# Side-chain swaps in a minibinder against a bacterial PIN domain protein

The target is a bacterial PIN domain protein. Its site is a largely acidic surface formed by the end of a helix and neighbouring loops.

Target sequence: MIRAVADTHTLIWYLFEDKRLSRRAKQFIDIASEKGDQIGFSAISVIEIVYLIEKAKINPDTLTRLLEATAAEDAALVEIPVTGQIADRMRSAPRESIPDMPDRIVAATALNLHIPVISRDGRIKVSKLETIW

Starting minibinder, 87 residues: DDERRRERRLRKRRIVRQFLRRFLDEAQRNGMSPEDAARFKALSAEALDNPDDVDARDFLQYISDPELRARFLRRFRRFRRLLREVD

Predicted complex (target, then binder):
């Protein structure tokens, strides 16, 4: 069972054990994994990681580490594709509330699965969407 | 059916993987030799293929610190309970 959707920075900070990842977010991910559940991330976050690497904003090994962490069939991290159904759900995460398109896709993904988002601050604010931090 | 069995197998493998990985990380920070860590890792790979057959005694031979051995056994009981709850 997928228990939450991590946004891009949560994913990166988890992969590198970065202290910017909150204790609560880290514990949520570790507990889900301990129980054999999964944490999802959007395919859009993979694209964001590519752009961040090209801009020299994050460790260039980030993509390789993500692909290694998700390669096994039993991986605790699972990529969620951006489908037409997800895109349609973006209407429930309106641009007025979430101006950043990747954040809207993450919110729409979580709404479509009826699960919370793991995200640091109020960047993803949608009614009916729980945020873990 | 076949899909439910596959899902149970993968869930068990995630439980095993997380338990052993977290304990190995702690043991290495507390002085486990590189040789013992390699043996622990090899045994962990077998455990992933046979989750229900994991025996605490097989791992304890690579844990010499008495406090770490006690921690392993407490976590092992919780781990076994989580595996049983999958079935």
């Amino acid at each position: 069972m997928i228990r939450a959707v991590a946004d891009t920075h949560t994913l990166i900070w988890y992969l590198f054990e970065d202290k910017r990842l909150s204790r609560r977010a880290k514990q949520f991910i570790d507990i889900a994994s301990e129980k054999g559940d999964q944490i999802g991330f959007s395919a859009i976050s993979v694209i964001e990681i590519v752009y961040l690497i090209e801009k020299a904003k994050i460790n260039p090994d980030t993509l390789t580490r993500l692909l290694e962490a998700t390669a096994a069939e039993d991986a605790a991290l699972v990529e969620i594709p951006v489908t037409g159904q997800i895109a349609d759900r973006m209407r429930s995460a309106p641009r007025e509330s979430i101006p950043d398109m990747p954040d809207r896709i993450v919110a729409a993904t979580a709404l479509n699965l009826h699960i919370p988002v793991i995200s640091r601050d109020g960047r993803i604010k949608v009614s009916k969407l729980e945020t873990i931090w | 059916d076949d899909e439910r069995r596959r899902e149970r197998r993968l869930r068990k493998r995630r439980i095993v993987r997380q338990f052993l990985r977290r304990f190995l990380d702690e043991a290495q920070r507390n002085g486990m030799s590189p040789e013992d860590a390699a043996r622990f890792k090899a045994l962990s790979a077998e455990a992933l293929d046979n989750p229900d057959d994991v025996d605490a005694r097989d791992f304890l031979q690579y844990i010499s610190d008495p406090e770490l051995r006690a921690r392993f056994l407490r976590r092992f009981r919780r781990f076994r309970r989580l595996l049983r709850e999958v079935d």

Every structure and binding outcome described here is computed rather than measured.

The starting binder presents its arginine-rich helix 1 to the site. Binder R6 pairs with target E73, R11 with target D37, and R13 and R17 with target D74, while R22 and helix 4's R78 pair with target E34. Binder R11 and R14 hydrogen-bond to the target backbone, and binder L10, I15 and Q18 add packing. Each variant is made from, and compared with, the working design, meaning the best design so far.

## F76H/R77E

The predicted interaction between the target and the F76H/R77E variant benefits. Neither helix 4 position has a steady target contact before or after, and binder R14 loses its hydrogen bonds to the backbone of target D74 and A75, so the contacts do not explain the gain. Both swaps enter the working design.

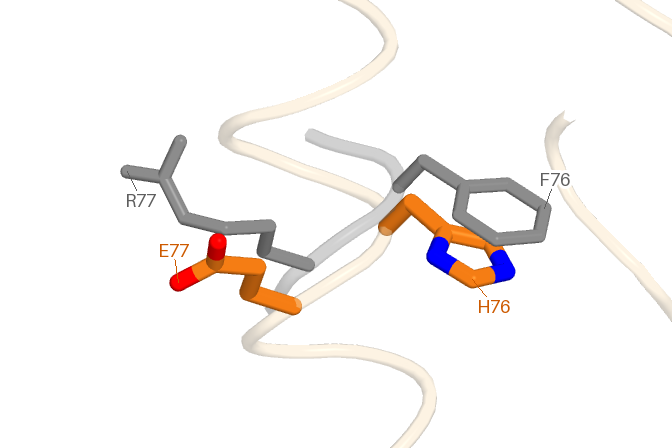
F76H/R77E, with no target residue near enough to draw; close-ups show old side chains in gray, new ones in orange and any target residues in blue. Each close-up shows one of several predicted models, with close polar atoms joined by dashes; the text counts only contacts that most of the models share.

## R11Y

R11Y: a far worse predicted binder. Binder R11, in helix 1, forms a salt bridge with target D37, rests against G36 and hydrogen-bonds to the K35 backbone, despite lying near the positive target R3. The tyrosine variant cannot be placed reliably, probably because a neutral ring cannot reproduce both the charge pairing and the backbone bond. R11 stays.

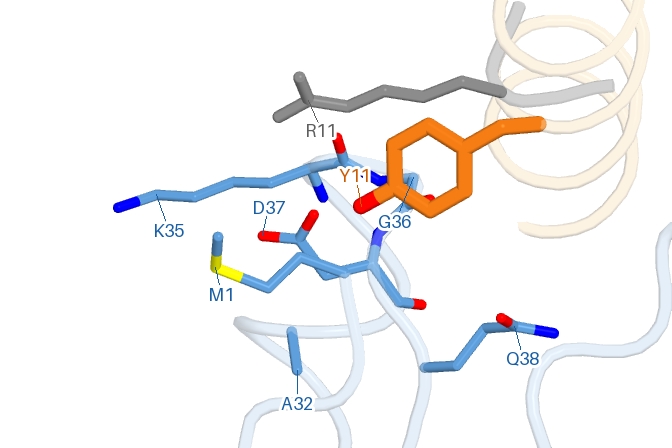
R11Y laid onto the earlier design's pose, near target K35, G36 and D37.

## Q18F

With Q18F, modelled binding to the target gets better. The helix 1 glutamine lies against target S33 and E34; phenylalanine keeps both contacts and extends to target D30, which also gains a salt bridge from binder R22. The broad ring plausibly covers this stretch of target helix better than a flexible amide. The swap is kept.

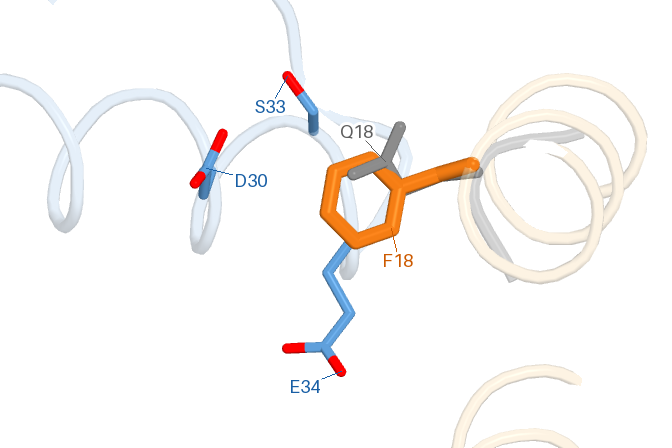
Q18F with target D30, S33 and E34.

## E67A

After E67A, the predicted affinity for the target is about the same. Neither glutamate nor alanine at this helix 4 position engages the target consistently, which suggests that the charge matters little here. The working design retains E67.

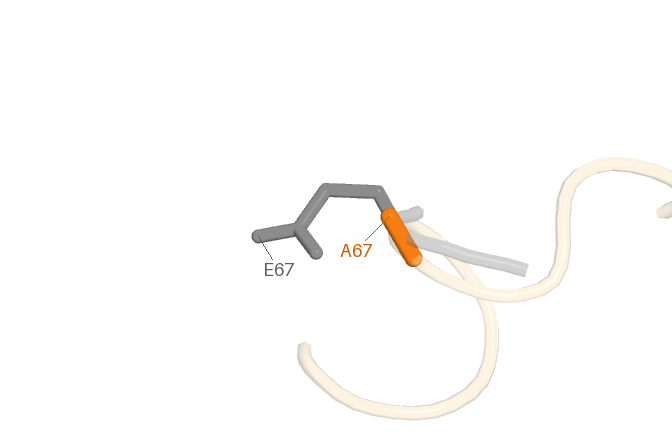
E67A, with no target residue close enough to show.

## F18Y/E77R/F79M

The computed interaction with the F18Y/E77R/F79M variant is essentially unaffected. Tyrosine still covers target S33 and E34, but both the ring and binder R22 lose contact with target D30. Binder positions 77 and 79 remain outside the interface. The D30 contacts may therefore be dispensable, unless the other swaps compensate. None of these swaps is adopted.

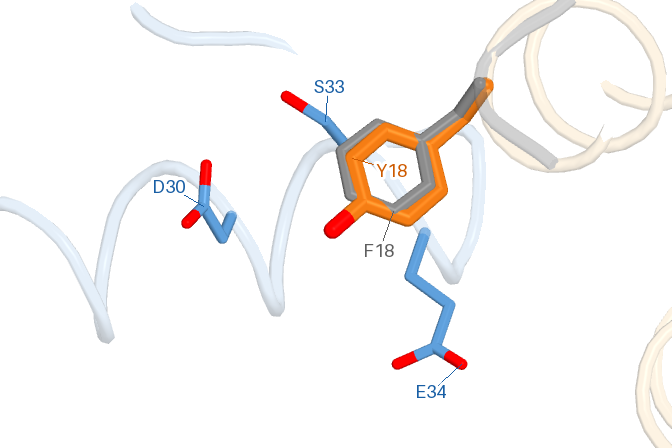
F18Y beside target D30, S33 and E34.

## L82N/R84A

L82N/R84A gives a better binder in the predictions. In helix 4, binder L82 touches target E34, whereas its asparagine replacement lies against target K35. Binder position 84 has no lasting contact in either form. A small polar amide may suit this charged edge better than leucine, although neither swap is tested alone. Both are carried forward.

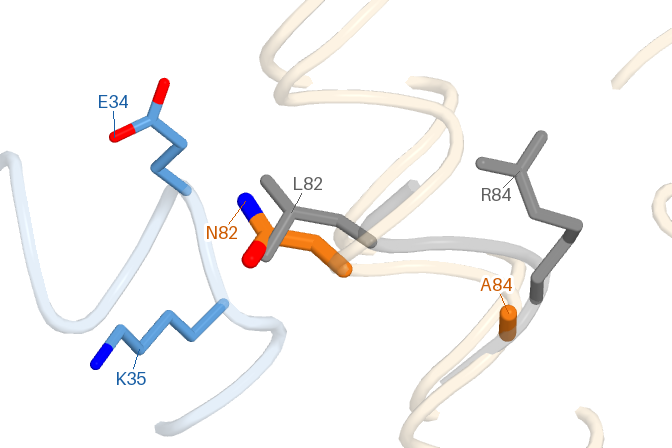
L82N/R84A with target E34 and K35.

## E77R

When it comes to E77R, predicted binding stays about where it was. Neither side chain holds a target contact. Because this reverses half of F76H/R77E at no evident cost, the glutamate appears unnecessary in the present background. The working design nonetheless keeps E77.

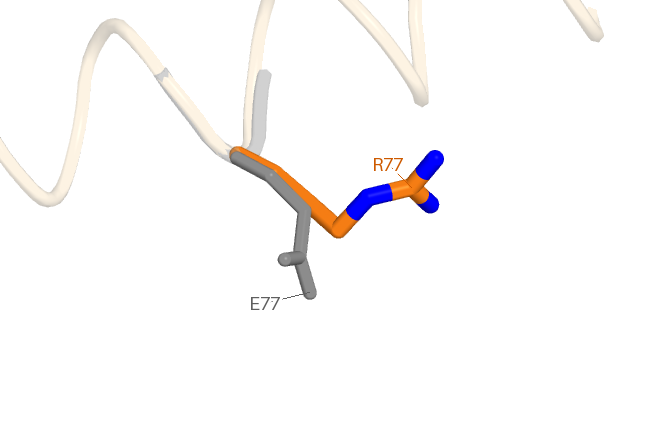
E77R, with no target residue within drawing distance.

## R13N/R14Y

After R13N/R14Y, the expected affinity is far lower. In the working design, R13 forms a salt bridge with target D74, and R14 lies against target G36, Q38 and D74 while hydrogen-bonding to the G36 backbone. The variant has no dependable bound arrangement. Removing two positive charges beside an acidic loop is a likely cause, though their shares cannot be separated. Both arginines stay.

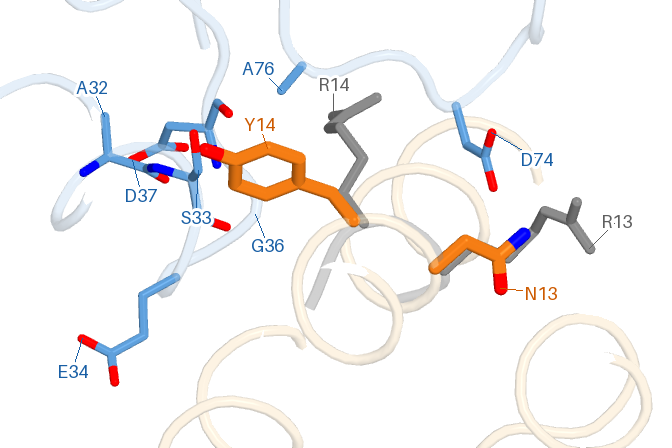
R13N/R14Y superimposed on the earlier design's pose, near target G36, D37 and D74.

## L10F/I15K

The modelled interaction with the L10F/I15K variant suffers severely. Binder L10 rests against target E73 and D74, and binder I15 against target K35 and G36; after these helix 1 swaps, the binder's placement is uncertain. The new lysine may be repelled by target K35, and the bulkier phenylalanine may add strain. The pair is discarded.

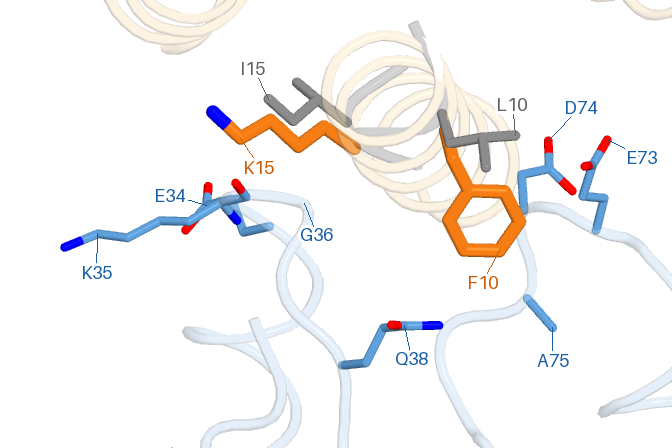
L10F/I15K laid onto the earlier design's pose, with target K35, G36, E73 and D74.

## I15E/R17K/F18L

I15E/R17K/F18L: a much worse binder by prediction. No convincing complex emerges. The swaps put a charge where binder I15 meets target K35 and G36, shorten the side chain that pairs with target D74, and remove the ring covering target D30, S33 and E34. An extra carboxylate plausibly suits this acidic site poorly, but any of the three could contribute. None is kept.

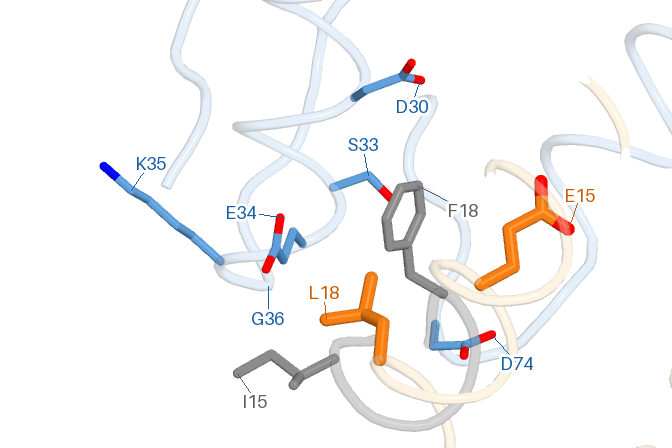
I15E and F18L with target D30, S33, E34, K35 and G36.

## L10F/F18H

With L10F/F18H, computed binding gets worse. Binder F10 keeps leucine's contacts with target E73 and D74, but the salt bridge from binder R6 to E73 disappears. Histidine touches target S33 and E34 without reaching D30.

Elsewhere, binder R14 gains contact with target A76, binder N82 bonds to the target E34 backbone, and binder R22 no longer sits near the like-charged target K26. These changes evidently do not compensate. The smaller, more polar ring or the lost salt bridge may be responsible, and the working design is unchanged.

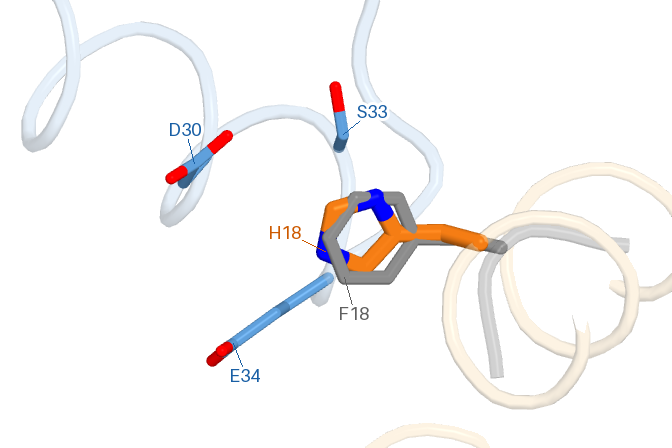
F18H with target D30, S33 and E34.

## R14K/I15V/F18M

After R14K/I15V/F18M, the predicted affinity is much lower. The variant finds no well-defined position on the target, even though each swap preserves charge or hydrophobicity. Lysine lacks the flat guanidinium group that arginine brings to target G36, Q38 and D74, valine offers less surface to target K35, and methionine has no ring to lay over target S33 and E34. Shape thus seems to matter at one or more of these positions. All three swaps are dropped.

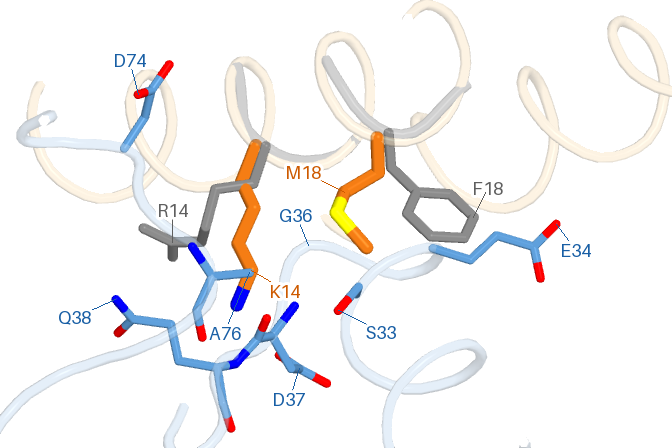
R14K and F18M overlaid on the earlier design's pose, near target S33, E34, G36, Q38 and D74.

## D1S/I63V/R71E

The predicted interaction with the D1S/I63V/R71E variant benefits. Binder positions 1 and 63 lie in loops and 71 in helix 4, and none contacts the target steadily before or after. Binder N82 gains a hydrogen bond to the target E34 backbone, so the effect may be indirect, perhaps through a shift of helix 4. No single swap can be credited, and all three join the working design.

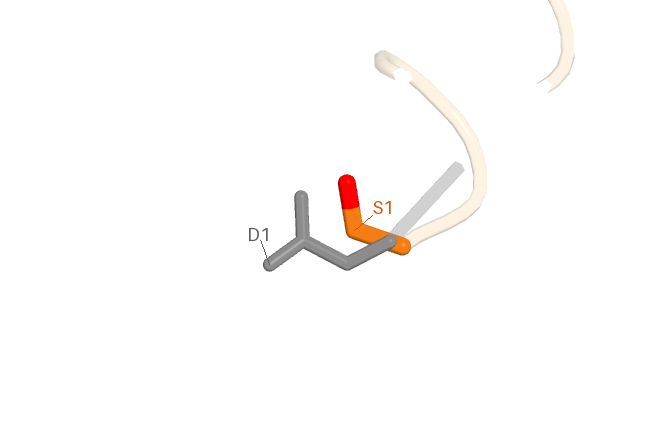
D1S, with no target residue near enough to appear.

## E26L

E26L brings no appreciable change in modelled binding. The position belongs to binder helix 1, yet neither glutamate nor leucine has a persistent partner on the target, so the added hydrophobic surface presumably goes unused. E26 stays.

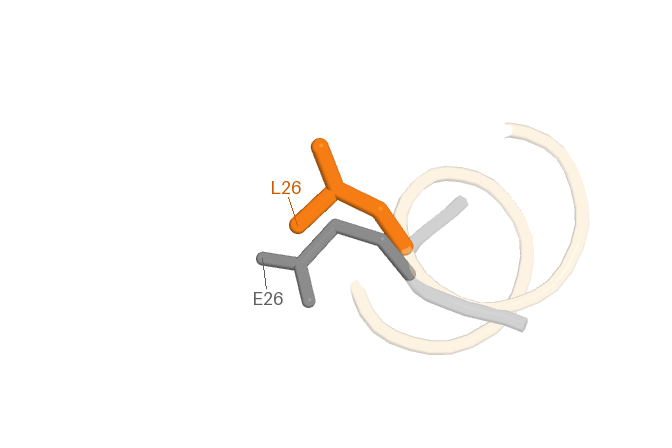
E26L, with no target residue close enough to draw.

## R14Q/F18L

For R14Q/F18L, predicted binding gets far worse. Binder R14 now lies against target G36, Q38, D74 and A75 and retains its bond to the G36 backbone, while binder F18 covers the target helix. The variant cannot be positioned with confidence. Glutamine's shorter reach and missing charge, leucine's lack of a flat face, or both may account for this. Neither swap is retained.

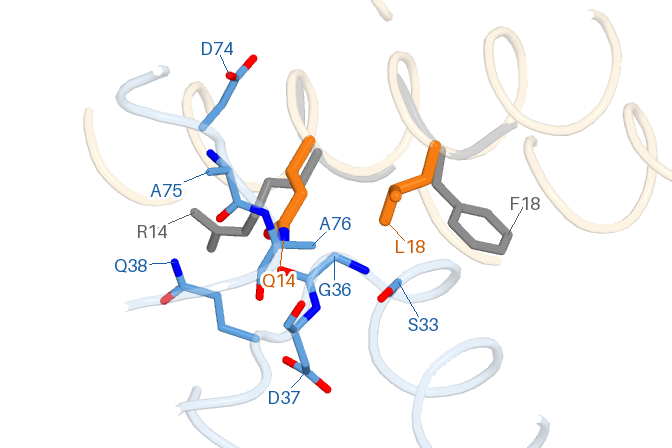
R14Q/F18L laid onto the earlier design's pose, near target S33, G36, Q38, D74 and A75.

## S1D/F18A/Q28P

After S1D/F18A/Q28P, the computed affinity is lower. Alanine still touches target S33 and E34 but loses D30. Binder R22 gains a salt bridge with target E34, and binder R11 comes near the like-charged target R3. Binder positions 1 and 28 stay off the interface. Reduced packing is one plausible cause, and distortion of helix 1 by proline is another. The variant is set aside.

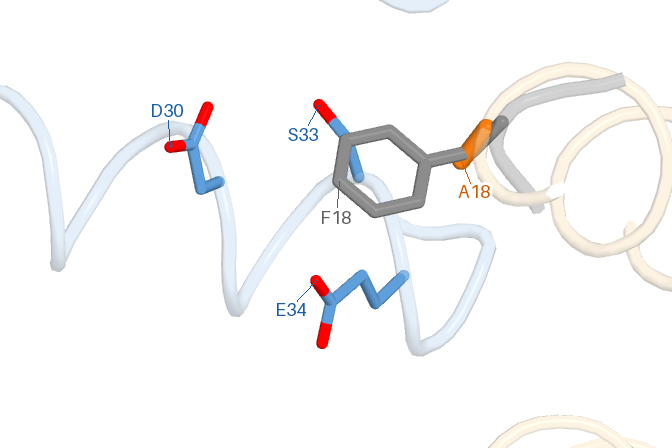
F18A with target D30, S33 and E34.

## R17H/R22Y

The expected interaction with the R17H/R22Y variant suffers greatly. In the working design, R17 pairs with target D74, and R22 pairs with target D30 while lying near target K26. The variant yields no trustworthy complex. Tyrosine and a mostly neutral histidine are poor substitutes in salt bridges, a loss that probably outweighs any relief from K26 repulsion. Both arginines remain.

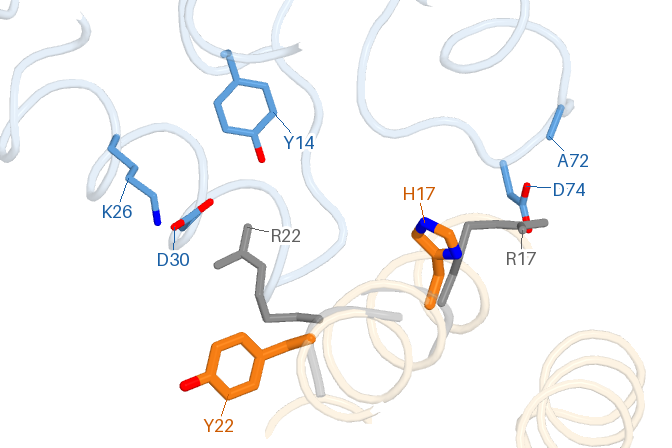
R17H/R22Y superimposed on the earlier design's pose, with target K26, D30 and D74.

## R4A

R4A: essentially no change in predicted binding. Neither side chain, near the start of binder helix 1, makes a stable target contact. This suggests that the helix's arginines matter through specific pairings more than through overall charge. The swap is not adopted.

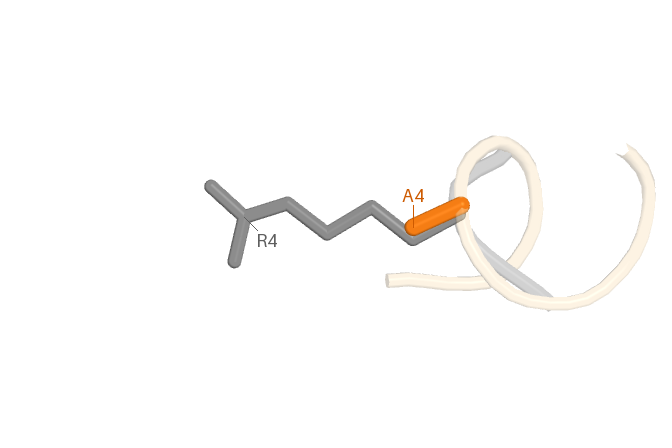
R4A, with no target residue in drawing range.

## The final design

The best design overall carries D1S/Q18F/I63V/R71E/F76H/R77E/L82N/R84A. It is predicted to bind far better than the starting design, and its interface is modelled with confidence.

Final sequence: SDERRRERRLRKRRIVRFFLRRFLDEAQRNGMSPEDAARFKALSAEALDNPDDVDARDFLQYVSDPELRAEFLRRHERFRRNLAEVD

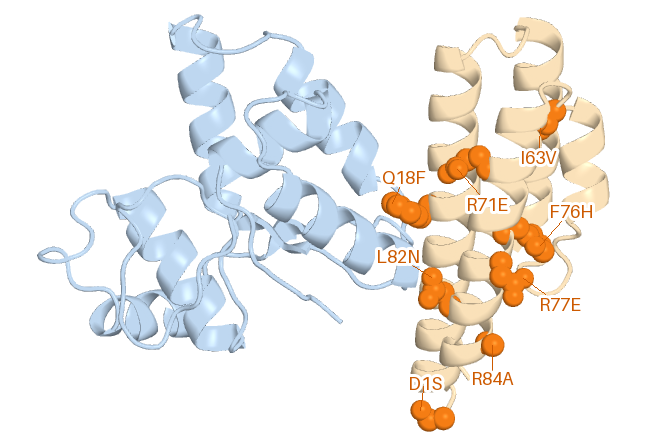
The whole final complex, with the target in pale blue, the binder in pale orange and side chains that differ from the start as orange spheres.

## What the target wants from a binder

The predictions favor a helix that places arginines against the target's carboxylates. Binder R6 and R9 meet target E73, R11 meets target D37, R13 and R17 meet target D74, R22 meets target D30, and R29 meets target E17. Binder R11 and R14 also bond to the backbone of target K35 and G36, respectively. The evidence is most direct for R11, since R13, R14, R17 and R22 are changed only in combination and the others are untested.

Between these charges, the favored binder has aliphatic L10 against target E73 and D74, aliphatic I15 against target K35 and G36, and F18 over target D30, S33 and E34, where tyrosine also appears tolerated. From helix 4, binder R78 pairs with target E34 and polar N82 bonds to that residue's backbone.

The predictions disfavor variants that replace the interface arginines, even those using lysine, that put either charge at binder position 15, or that give up the six-membered ring at position 18, although most of this evidence comes from combined swaps. Swaps away from the interface are often neutral and sometimes helpful, in ways the contacts explain only in part.